The target is a DUF4065 domain-containing protein from Bifidobacterium choloepi.

Target sequence: MGRSGTLKALDVANCLIDHYGQGGDMTSLRINRLVYFAQAVSLQQFHQPLFDDAIQAWQDGPVQPDVYHAFQRYGRGCVRATEESYTVTPLLEDVAETLMNSYGQLSTFDLVRLAHGDGSAWSNVYDGSRDVAVITDRDILDSVDGKPNDRLRSHTLTEGFEHAMQKWPNTMKLLEDD

Starting binder: SALEKFKKLHKEIGKEVKKHPDNEKLIALYFIVKNRIAEMEEEGYTNYPYEDFLDEDVRFYQRIFDEIKEEN

Predicted structure:
Amino acid sequence: MGRSGTLKALDVANCLIDHYGQGGDMTSLRINRLVYFAQAVSLQQFHQPLFDDAIQAWQDGPVQPDVYHAFQRYGRGCVRATEESYTVTPLLEDVAETLMNSYGQLSTFDLVRLAHGDGSAWSNVYDGSRDVAVITDRDILDSVDGKPNDRLRSHTLTEGFEHAMQKWPNTMKLLEDD
Amino acid sequence: SALEKFKKLHKEIGKEVKKHPDNEKLIALYFIVKNRIAEMEEEGYTNYPYEDFLDEDVRFYQRIFDEIKEEN
Repeated sequence: MGRSGTLKALDVANCLIDHYGQGGDMTSLRINRLVYFAQAVSLQQFHQPLFDDAIQAWQDGPVQPDVYHAFQRYGRGCVRATEESYTVTPLLEDVAETLMNSYGQLSTFDLVRLAHGDGSAWSNVYDGSRDVAVITDRDILDSVDGKPNDRLRSHTLTEGFEHAMQKWPNTMKLLEDD
Repeated sequence: SALEKFKKLHKEIGKEVKKHPDNEKLIALYFIVKNRIAEMEEEGYTNYPYEDFLDEDVRFYQRIFDEIKEEN
């Protein structure tokens, strides 16, 4: 019956690693940011939290600590899902698909930059104190994080072409100027 | 530097676009990398806490380029 509860952040991380981690770019930093944006997408676009584990505002950006500690040993290498079983729900499947069709097409550099940028929940919460602040669901909802926007669209290969043609209508002339 | 690596990659993508001018993925990648170069020149490397991962960023786009080339 009561199977409707929220997931653990580590369930989300393991799901993303197993289903989307084959490209050779899923580092501990990348999975940490993708888990953050998974929660943001779920809140903004699916109107419910994906997981109930707390997200914290660290100096270098939003971090889910359980995910961080599970994968920190990989350093800059690609991570593998933990050996423990994890839960997947229909919500997680839908959020993961939406996430990986947008944020998942960005480089890790872009993910870090977006998580830090103006209007992000992190930027509104982080104050530089020694006390680690929690980034709440309300903080995310009041931010730009997880909403569709032109910057995300322009970095996908499919929609980036459409955006480029709008911005650069004489594309072949521009290529000649290289 | 990462900037010089991006500029080299950008030139190689441009050559490939000229060979396949109807390949929408190549064209999109060309402009994505062009915009990254412009951002790096405007903001520099010190705007982000993970400045040295820009080499990883170059490799990310290099892999996408290689994948698209294999499709052609």

All structures and changes in binding described here are computed predictions, not laboratory measurements.

Problem. What follows from changing the binder's alanine 28 to glycine, in helix 2?

Solution. The variant ranks about the same, so the starting design remains the parent, the best design so far. Ala28 rests against target Leu157, Gly160 and Phe161, which glycine only grazes. The methyl group appears to contribute little.

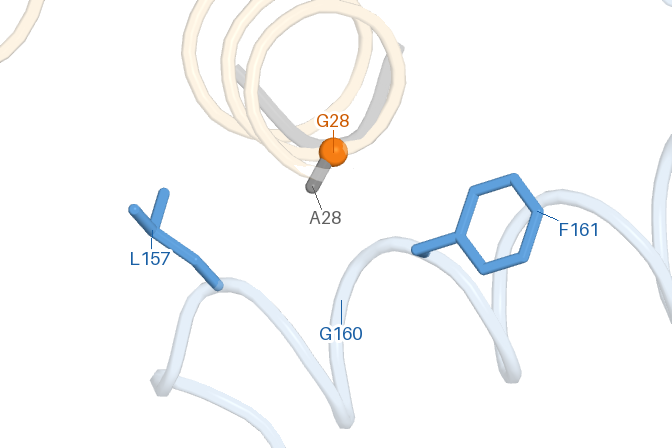
Alanine 28 to glycine, with the old side chain gray, the new residue orange, and target Leu157, Gly160 and Phe161 blue. The close-ups each come from a single predicted structure, whose polar contacts are dashed; the discussion ignores those that don't recur across predictions.

Problem. How does the binder fare with isoleucine 32 to leucine and glutamate 43 to arginine in helix 2, plus arginine 63 to lysine in helix 3?

Solution. It ranks lower, and the parent stays. Ile32 lies against target His155, while Glu43 and Arg63 hardly reach the target. The variant cannot be placed reliably, so its contacts offer no explanation.

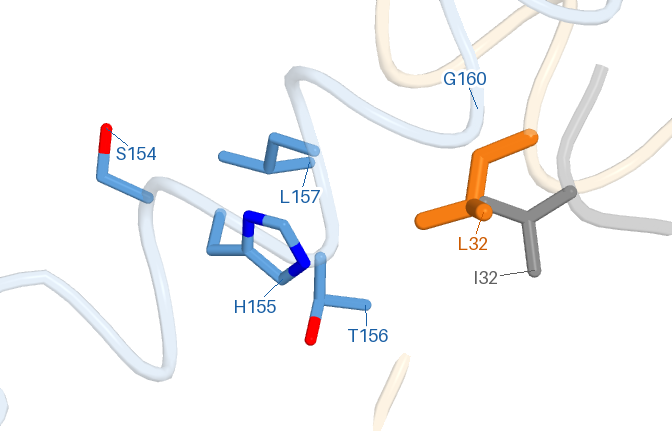
Isoleucine 32 to leucine, near target His155, Thr156 and Leu157.

Problem. What about tyrosine 30 to phenylalanine and arginine 36 to glutamine in helix 2, with leucine 54 to arginine in helix 3?

Solution. This is a poorer predicted binder and is dropped. Its placement is uncertain, but phenylalanine lacks the hydroxyl for Tyr30's hydrogen bond to target Asp178, and glutamine lacks the charge for Arg36's salt bridge to target Asp110. A charged residue also replaces Leu54, which touched target Phe109.

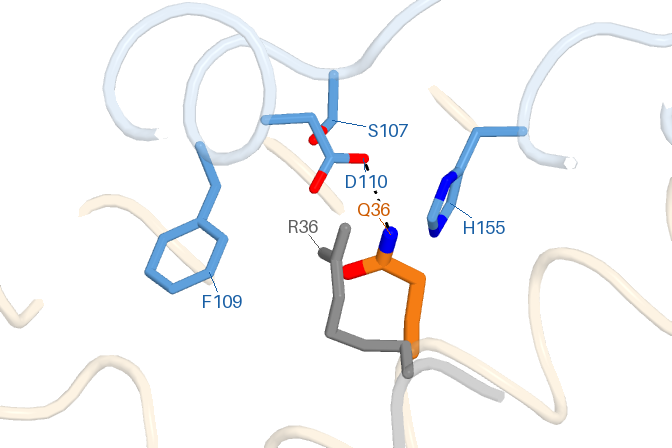
Arginine 36 to glutamine, near target Ser107, Phe109 and Asp110.

Problem. Within helix 2, what comes of glutamate 24 to alanine, leucine 29 to valine and lysine 34 to phenylalanine?

Solution. The rank is essentially unchanged, and the parent is kept. Phe34 settles against target Trp168, but Ala24 gives up target Phe161 and Val29 makes no lasting contact. Gain and loss may cancel.

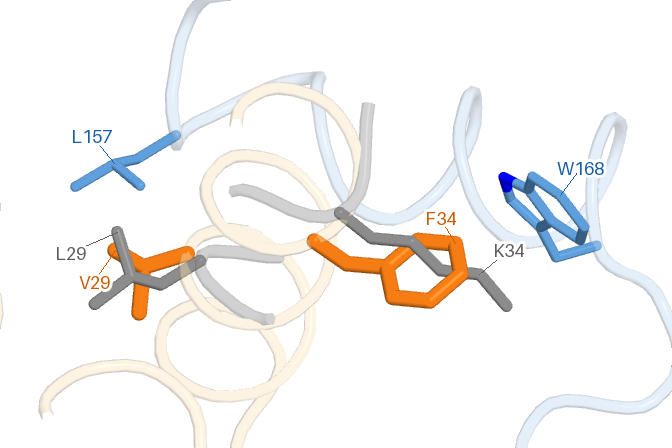
Lysine 34 to phenylalanine and leucine 29 to valine, with target Leu157 and Trp168.

Problem. This step combines methionine 40 to phenylalanine in helix 2 with tyrosine 48 to proline and glutamate 56 to aspartate in helix 3. How does it rank?

Solution. It ranks far higher and becomes the parent. None of the old residues touched the target consistently. Asp56 now hydrogen-bonds to target Thr27, lies against Thr108 and forms a salt bridge with Arg76, suggesting that the shorter side chain positions its carboxylate better. Phe40 meets the ring of target Phe109, while Pro48 stays out of the interface. The step does not separate their contributions.

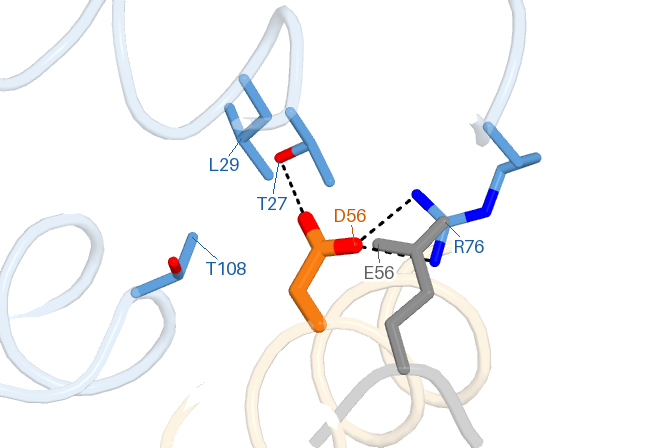
Glutamate 56 to aspartate, among target Thr27, Leu29, Arg76 and Thr108.

Problem. What does arginine 36 to glutamate do on its own?

Solution. It is predicted to impair binding greatly and is discarded. Arg36 hydrogen-bonds to target Ser107 and pairs with Asp110, whereas glutamate merely brushes target Phe109. Although the target's positive Arg113 is nearby, complementing Asp110 and reaching Ser107 seem to matter more.

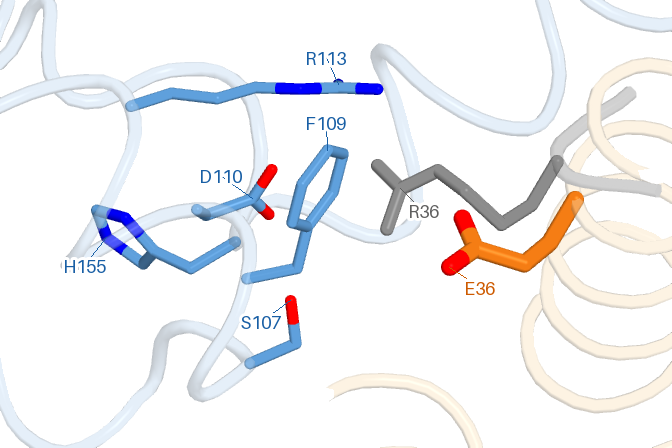
Arginine 36 to glutamate, with target Ser107, Phe109, Asp110 and Arg113.

Problem. In helix 3, what is the effect of phenylalanine 53 to leucine, aspartate 57 to proline and phenylalanine 60 to tyrosine?

Solution. The variant is far inferior by the score, so the parent stands. Pro57 loses aspartate's hydrogen bonds to target Ser107 and the backbone of Thr108 and Phe109, and may distort its own helix. That is a plausible cause, though Tyr60 also loses target Asp25 and Arg30. Leu53 retains its predecessor's hydrophobic partners.

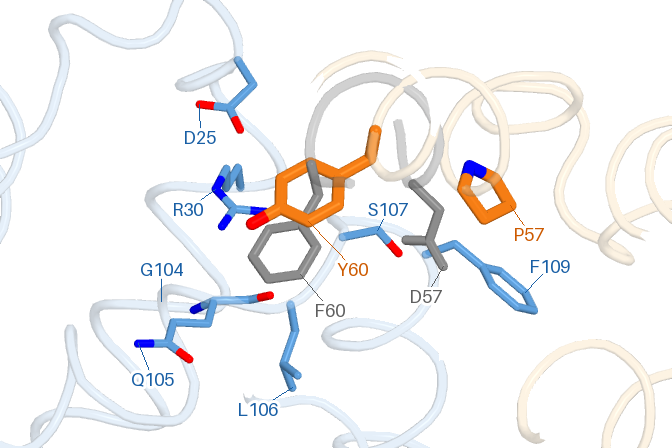
Phenylalanine 60 to tyrosine and aspartate 57 to proline, with target Gln105, Leu106, Ser107 and Phe109.

Problem. Suppose each helix takes a change: lysine 11 to tyrosine, phenylalanine 31 to tyrosine and phenylalanine 53 to histidine. What happens?

Solution. The design ranks far worse and is set aside. His53 keeps target Leu29 but loses Phe109 and Val112, so this smaller, polar ring probably suits the hydrophobic patch poorly. Binder Asp56 also parts from target Thr27. Tyr31's new hydrogen bond to target Thr171 does not compensate, and Tyr11 stays clear of the interface.

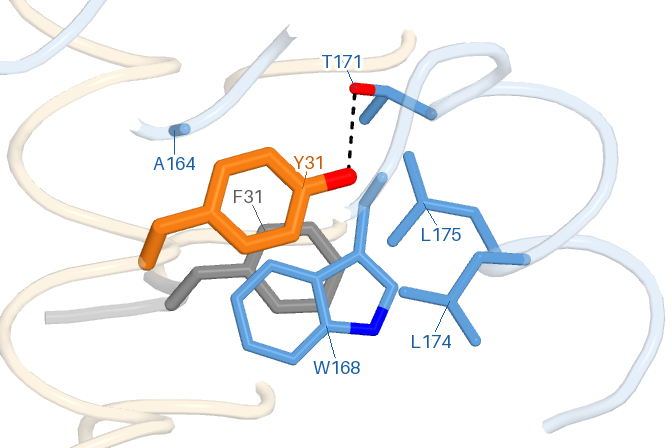
Phenylalanine 31 to tyrosine, with target Ala164, Trp168 and Thr171.

Problem. How do glutamate 24 to isoleucine and, in helix 3, aspartate 52 to tryptophan and arginine 63 to leucine compare with the parent?

Solution. Together they rank lower and are not kept. Trp52 and Leu63 still touch target Arg76 and Asp25, respectively, but the salt bridges are gone. Ile24 meets target Met165 instead of Phe161. Hydrophobic contact seems a poor substitute for charge pairing here.

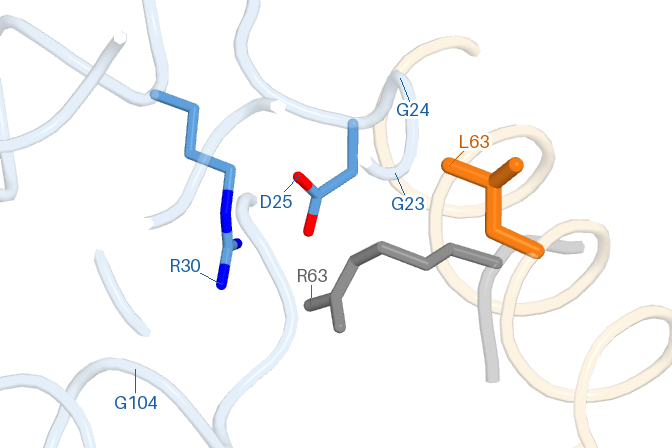
Arginine 63 to leucine, beside target Gly23, Gly24 and Asp25.

Problem. What results from phenylalanine 31 to leucine in helix 2, with phenylalanine 53 to tyrosine and aspartate 55 to glutamine in helix 3?

Solution. The result is a better predicted binder and the new parent. Where Phe31 touched target Thr171, Leu31 fits against Phe161, Ala164 and Met165, and binder Tyr30 picks up Thr171. Tyr53 preserves contact with target Leu29, Phe109 and Val112, while Gln55 has no lasting partner. Leucine may suit its nonpolar surroundings better, but no change is tested alone.

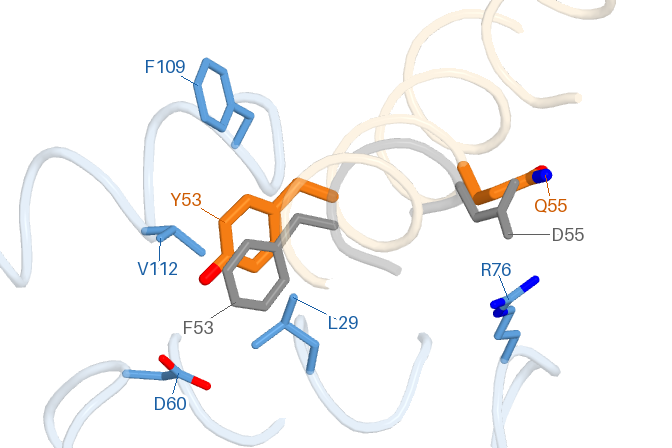
Phenylalanine 53 to tyrosine and aspartate 55 to glutamine, with target Leu29, Arg76, Phe109 and Val112.

Problem. Where does arginine 59 to leucine, in helix 3, leave the design?

Solution. It ranks roughly level with the parent, which is retained. Arg59 hydrogen-bonds to the backbone of target Gly24 and Arg76 and touches Asp25, Thr27 and Cys78. Leucine keeps only Asp25, so those bonds apparently add little, perhaps because water serves the loops equally well.

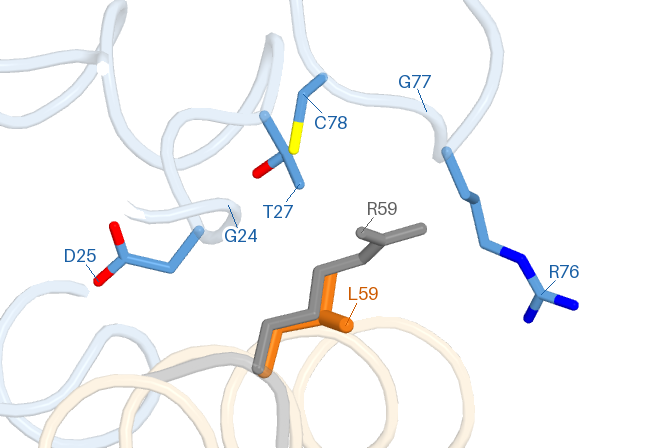
Arginine 59 to leucine, with target Gly24, Asp25, Arg76 and Cys78.

Problem. What do alanine 38 to tryptophan in helix 2, and aspartate 56 to alanine and tyrosine 61 to asparagine in helix 3, do together?

Solution. They make a much poorer predicted binder and are dropped. No dependable complex emerges. Alanine cannot reproduce Asp56's hydrogen bond to target Thr27, but replacing Tyr61 on target Ser107, or adding bulk near target Lys167 and Trp168, could also be responsible.

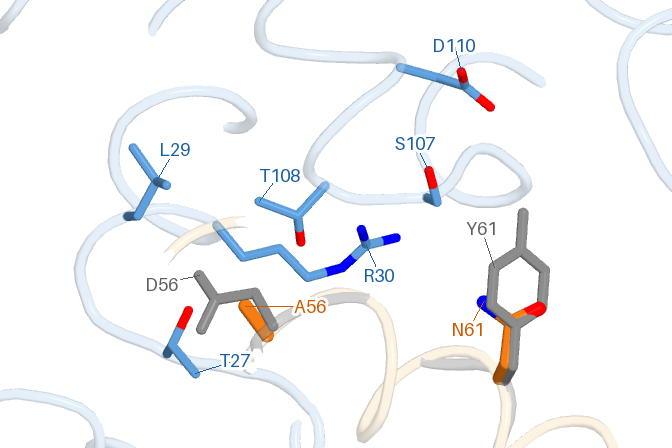
Aspartate 56 to alanine and tyrosine 61 to asparagine, overlaid on the parent's pose, with target Thr27, Ser107 and Thr108.

Problem. Consider glutamate 39 to lysine in helix 2, with aspartate 56 to glutamate and phenylalanine 60 to leucine. How does the rank respond?

Solution. The variant ranks far lower, leaving the parent in place. Its binding geometry is unresolved. In the parent, Glu39 pairs with target Arg113, which lysine should repel, and Phe60 spans target Arg30, Gln105, Leu106 and Ser107, a surface leucine may not cover. Lengthening Asp56 could add to the cost.

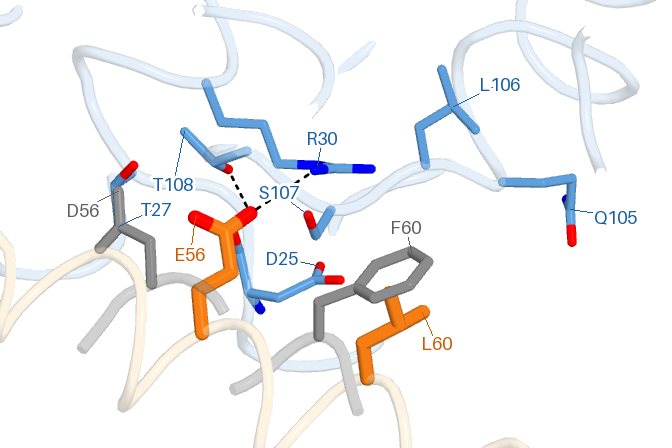
Aspartate 56 to glutamate and phenylalanine 60 to leucine, with target Thr27, Arg30, Leu106 and Thr108.

Problem. What follows from aspartate 52 to tyrosine, aspartate 57 to valine and arginine 59 to phenylalanine, all in helix 3?

Solution. The step is predicted to impair binding severely and is not adopted. The variant's position is uncertain, but its side chains cannot recreate Asp52's salt bridge to target Arg76 or Asp57's hydrogen bonds to target Ser107 through Phe109. Since Arg59 tolerated leucine, the lost aspartates are the likelier causes.

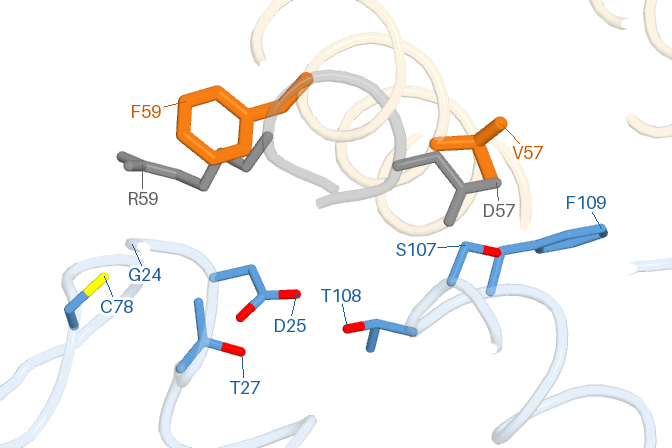
Arginine 59 to phenylalanine and aspartate 57 to valine, with target Asp25, Cys78, Ser107 and Phe109.

Problem. What about asparagine 47 to glycine, in the loop between helices 2 and 3?

Solution. This change is predicted to improve binding and is carried forward. Neither residue keeps contact with the target, so any explanation is indirect. Binder Asp56 gains a hydrogen bond to target Thr108, while binder Arg59 loses its bond to target Gly24. Glycine's backbone freedom may ease the turn and help helix 3 settle.

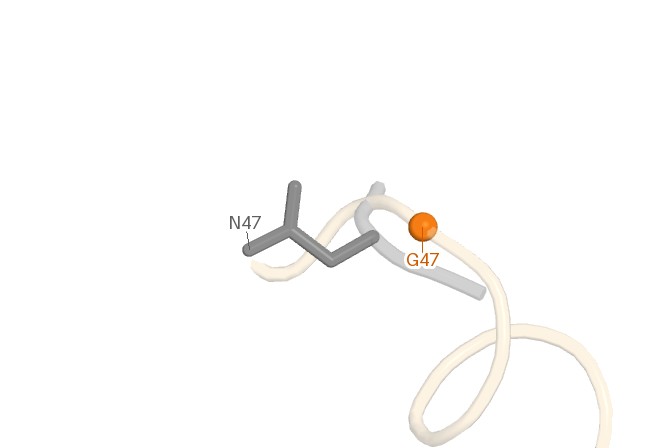
Asparagine 47 to glycine, with no target residue near enough to draw.

Problem. How does tyrosine 45 to lysine, in the same loop, fare alongside aspartate 56 to glutamate and tyrosine 61 to serine?

Solution. The combination ranks far worse and is discarded. With no trustworthy placement, the only clues are the parent's contacts: Tyr45 on target Phe109, Asp56 on target Thr27 and Thr108, and Tyr61 on target Ser107. Disturbing any of them might matter.

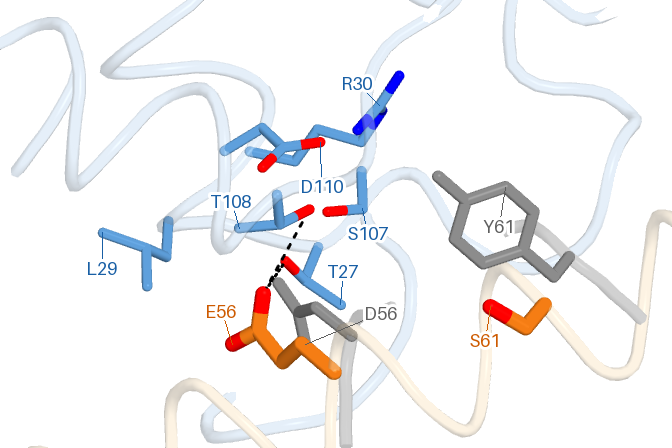
Aspartate 56 to glutamate and tyrosine 61 to serine, with target Thr27, Ser107 and Thr108.

Problem. What happens with tyrosine 53 to phenylalanine, aspartate 56 to glutamate and tyrosine 61 to phenylalanine?

Solution. Despite the similar chemistry, the variant is far inferior by the score, and the parent holds. Glu56 still hydrogen-bonds to target Thr27 and Thr108 but no longer nestles against the latter. Phe53 loses target Phe109, as do binder Phe40 and Tyr50, and Phe61 leaves target Ser107. The longer acid may displace the helix, though the missing hydroxyls could also matter.

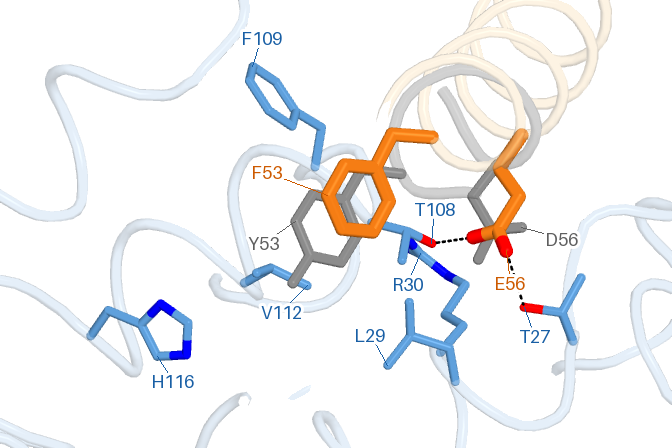
Aspartate 56 to glutamate and tyrosine 53 to phenylalanine, with target Thr27, Leu29, Thr108 and Phe109.

Problem. What is the effect of arginine 36 to alanine, aspartate 52 to serine and tyrosine 61 to glutamate?

Solution. This design ranks much lower and is not kept. Ala36 loses target Ser107, Phe109 and Asp110, Ser52 forfeits the salt bridge to target Arg76, and Glu61 only skims target Ser107. The lost charge pairs probably contribute, consistent with earlier changes at positions 36 and 52.

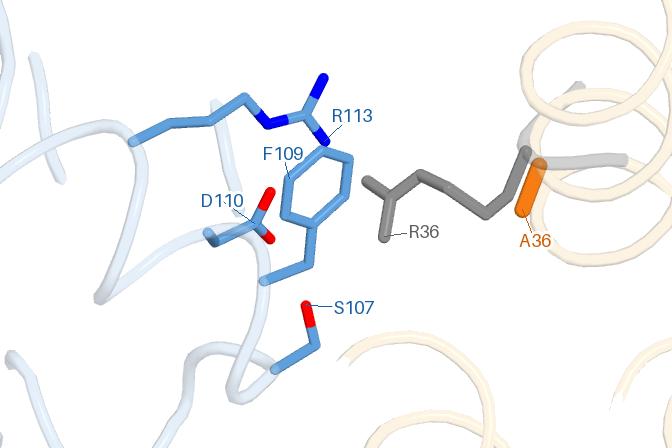
Arginine 36 to alanine, with target Ser107, Phe109, Asp110 and Arg113.

The best design overall ranks far above the start. It carries phenylalanine 31 to leucine, methionine 40 to phenylalanine, asparagine 47 to glycine, tyrosine 48 to proline, phenylalanine 53 to tyrosine, aspartate 55 to glutamine and glutamate 56 to aspartate.

Final binder: SALEKFKKLHKEIGKEVKKHPDNEKLIALYLIVKNRIAEFEEEGYTGPPYEDYLQDDVRFYQRIFDEIKEEN

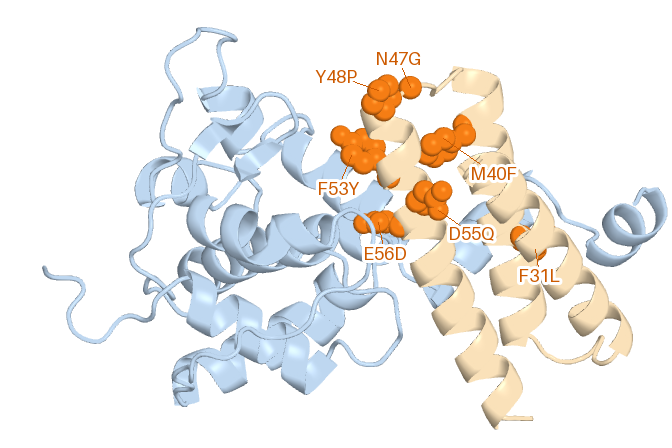
The final complex, with the target pale blue, the binder pale orange and side chains that differ from the start as orange spheres.

Against this target, the predictions favor short acidic side chains on helix 3: Asp52 for target Arg76, Asp56 for target Thr27 and Thr108, and Asp57 for target Ser107 and the adjoining backbone. They favor aromatic rings at binder positions 40, 45, 50 and 53 around target Phe109, and at 60 and 61 by target Ser107. On helix 2, Arg36 and Glu39 complement target Asp110 and Arg113, nonpolar Ile27, Leu31 and Ile32 cover target Phe161, and Tyr30 bonds to target Asp178.

Arginine at 36 and glycine at 47 have the clearest support, from single changes; the rest is inferred from grouped changes and modelled contacts. Binder positions 28 and 59 appear more tolerant. The predictions argue against reversing the charge at 36, lengthening or removing the acid at 56, putting proline or valine at 57, and shrinking the rings at 53, 60 and 61.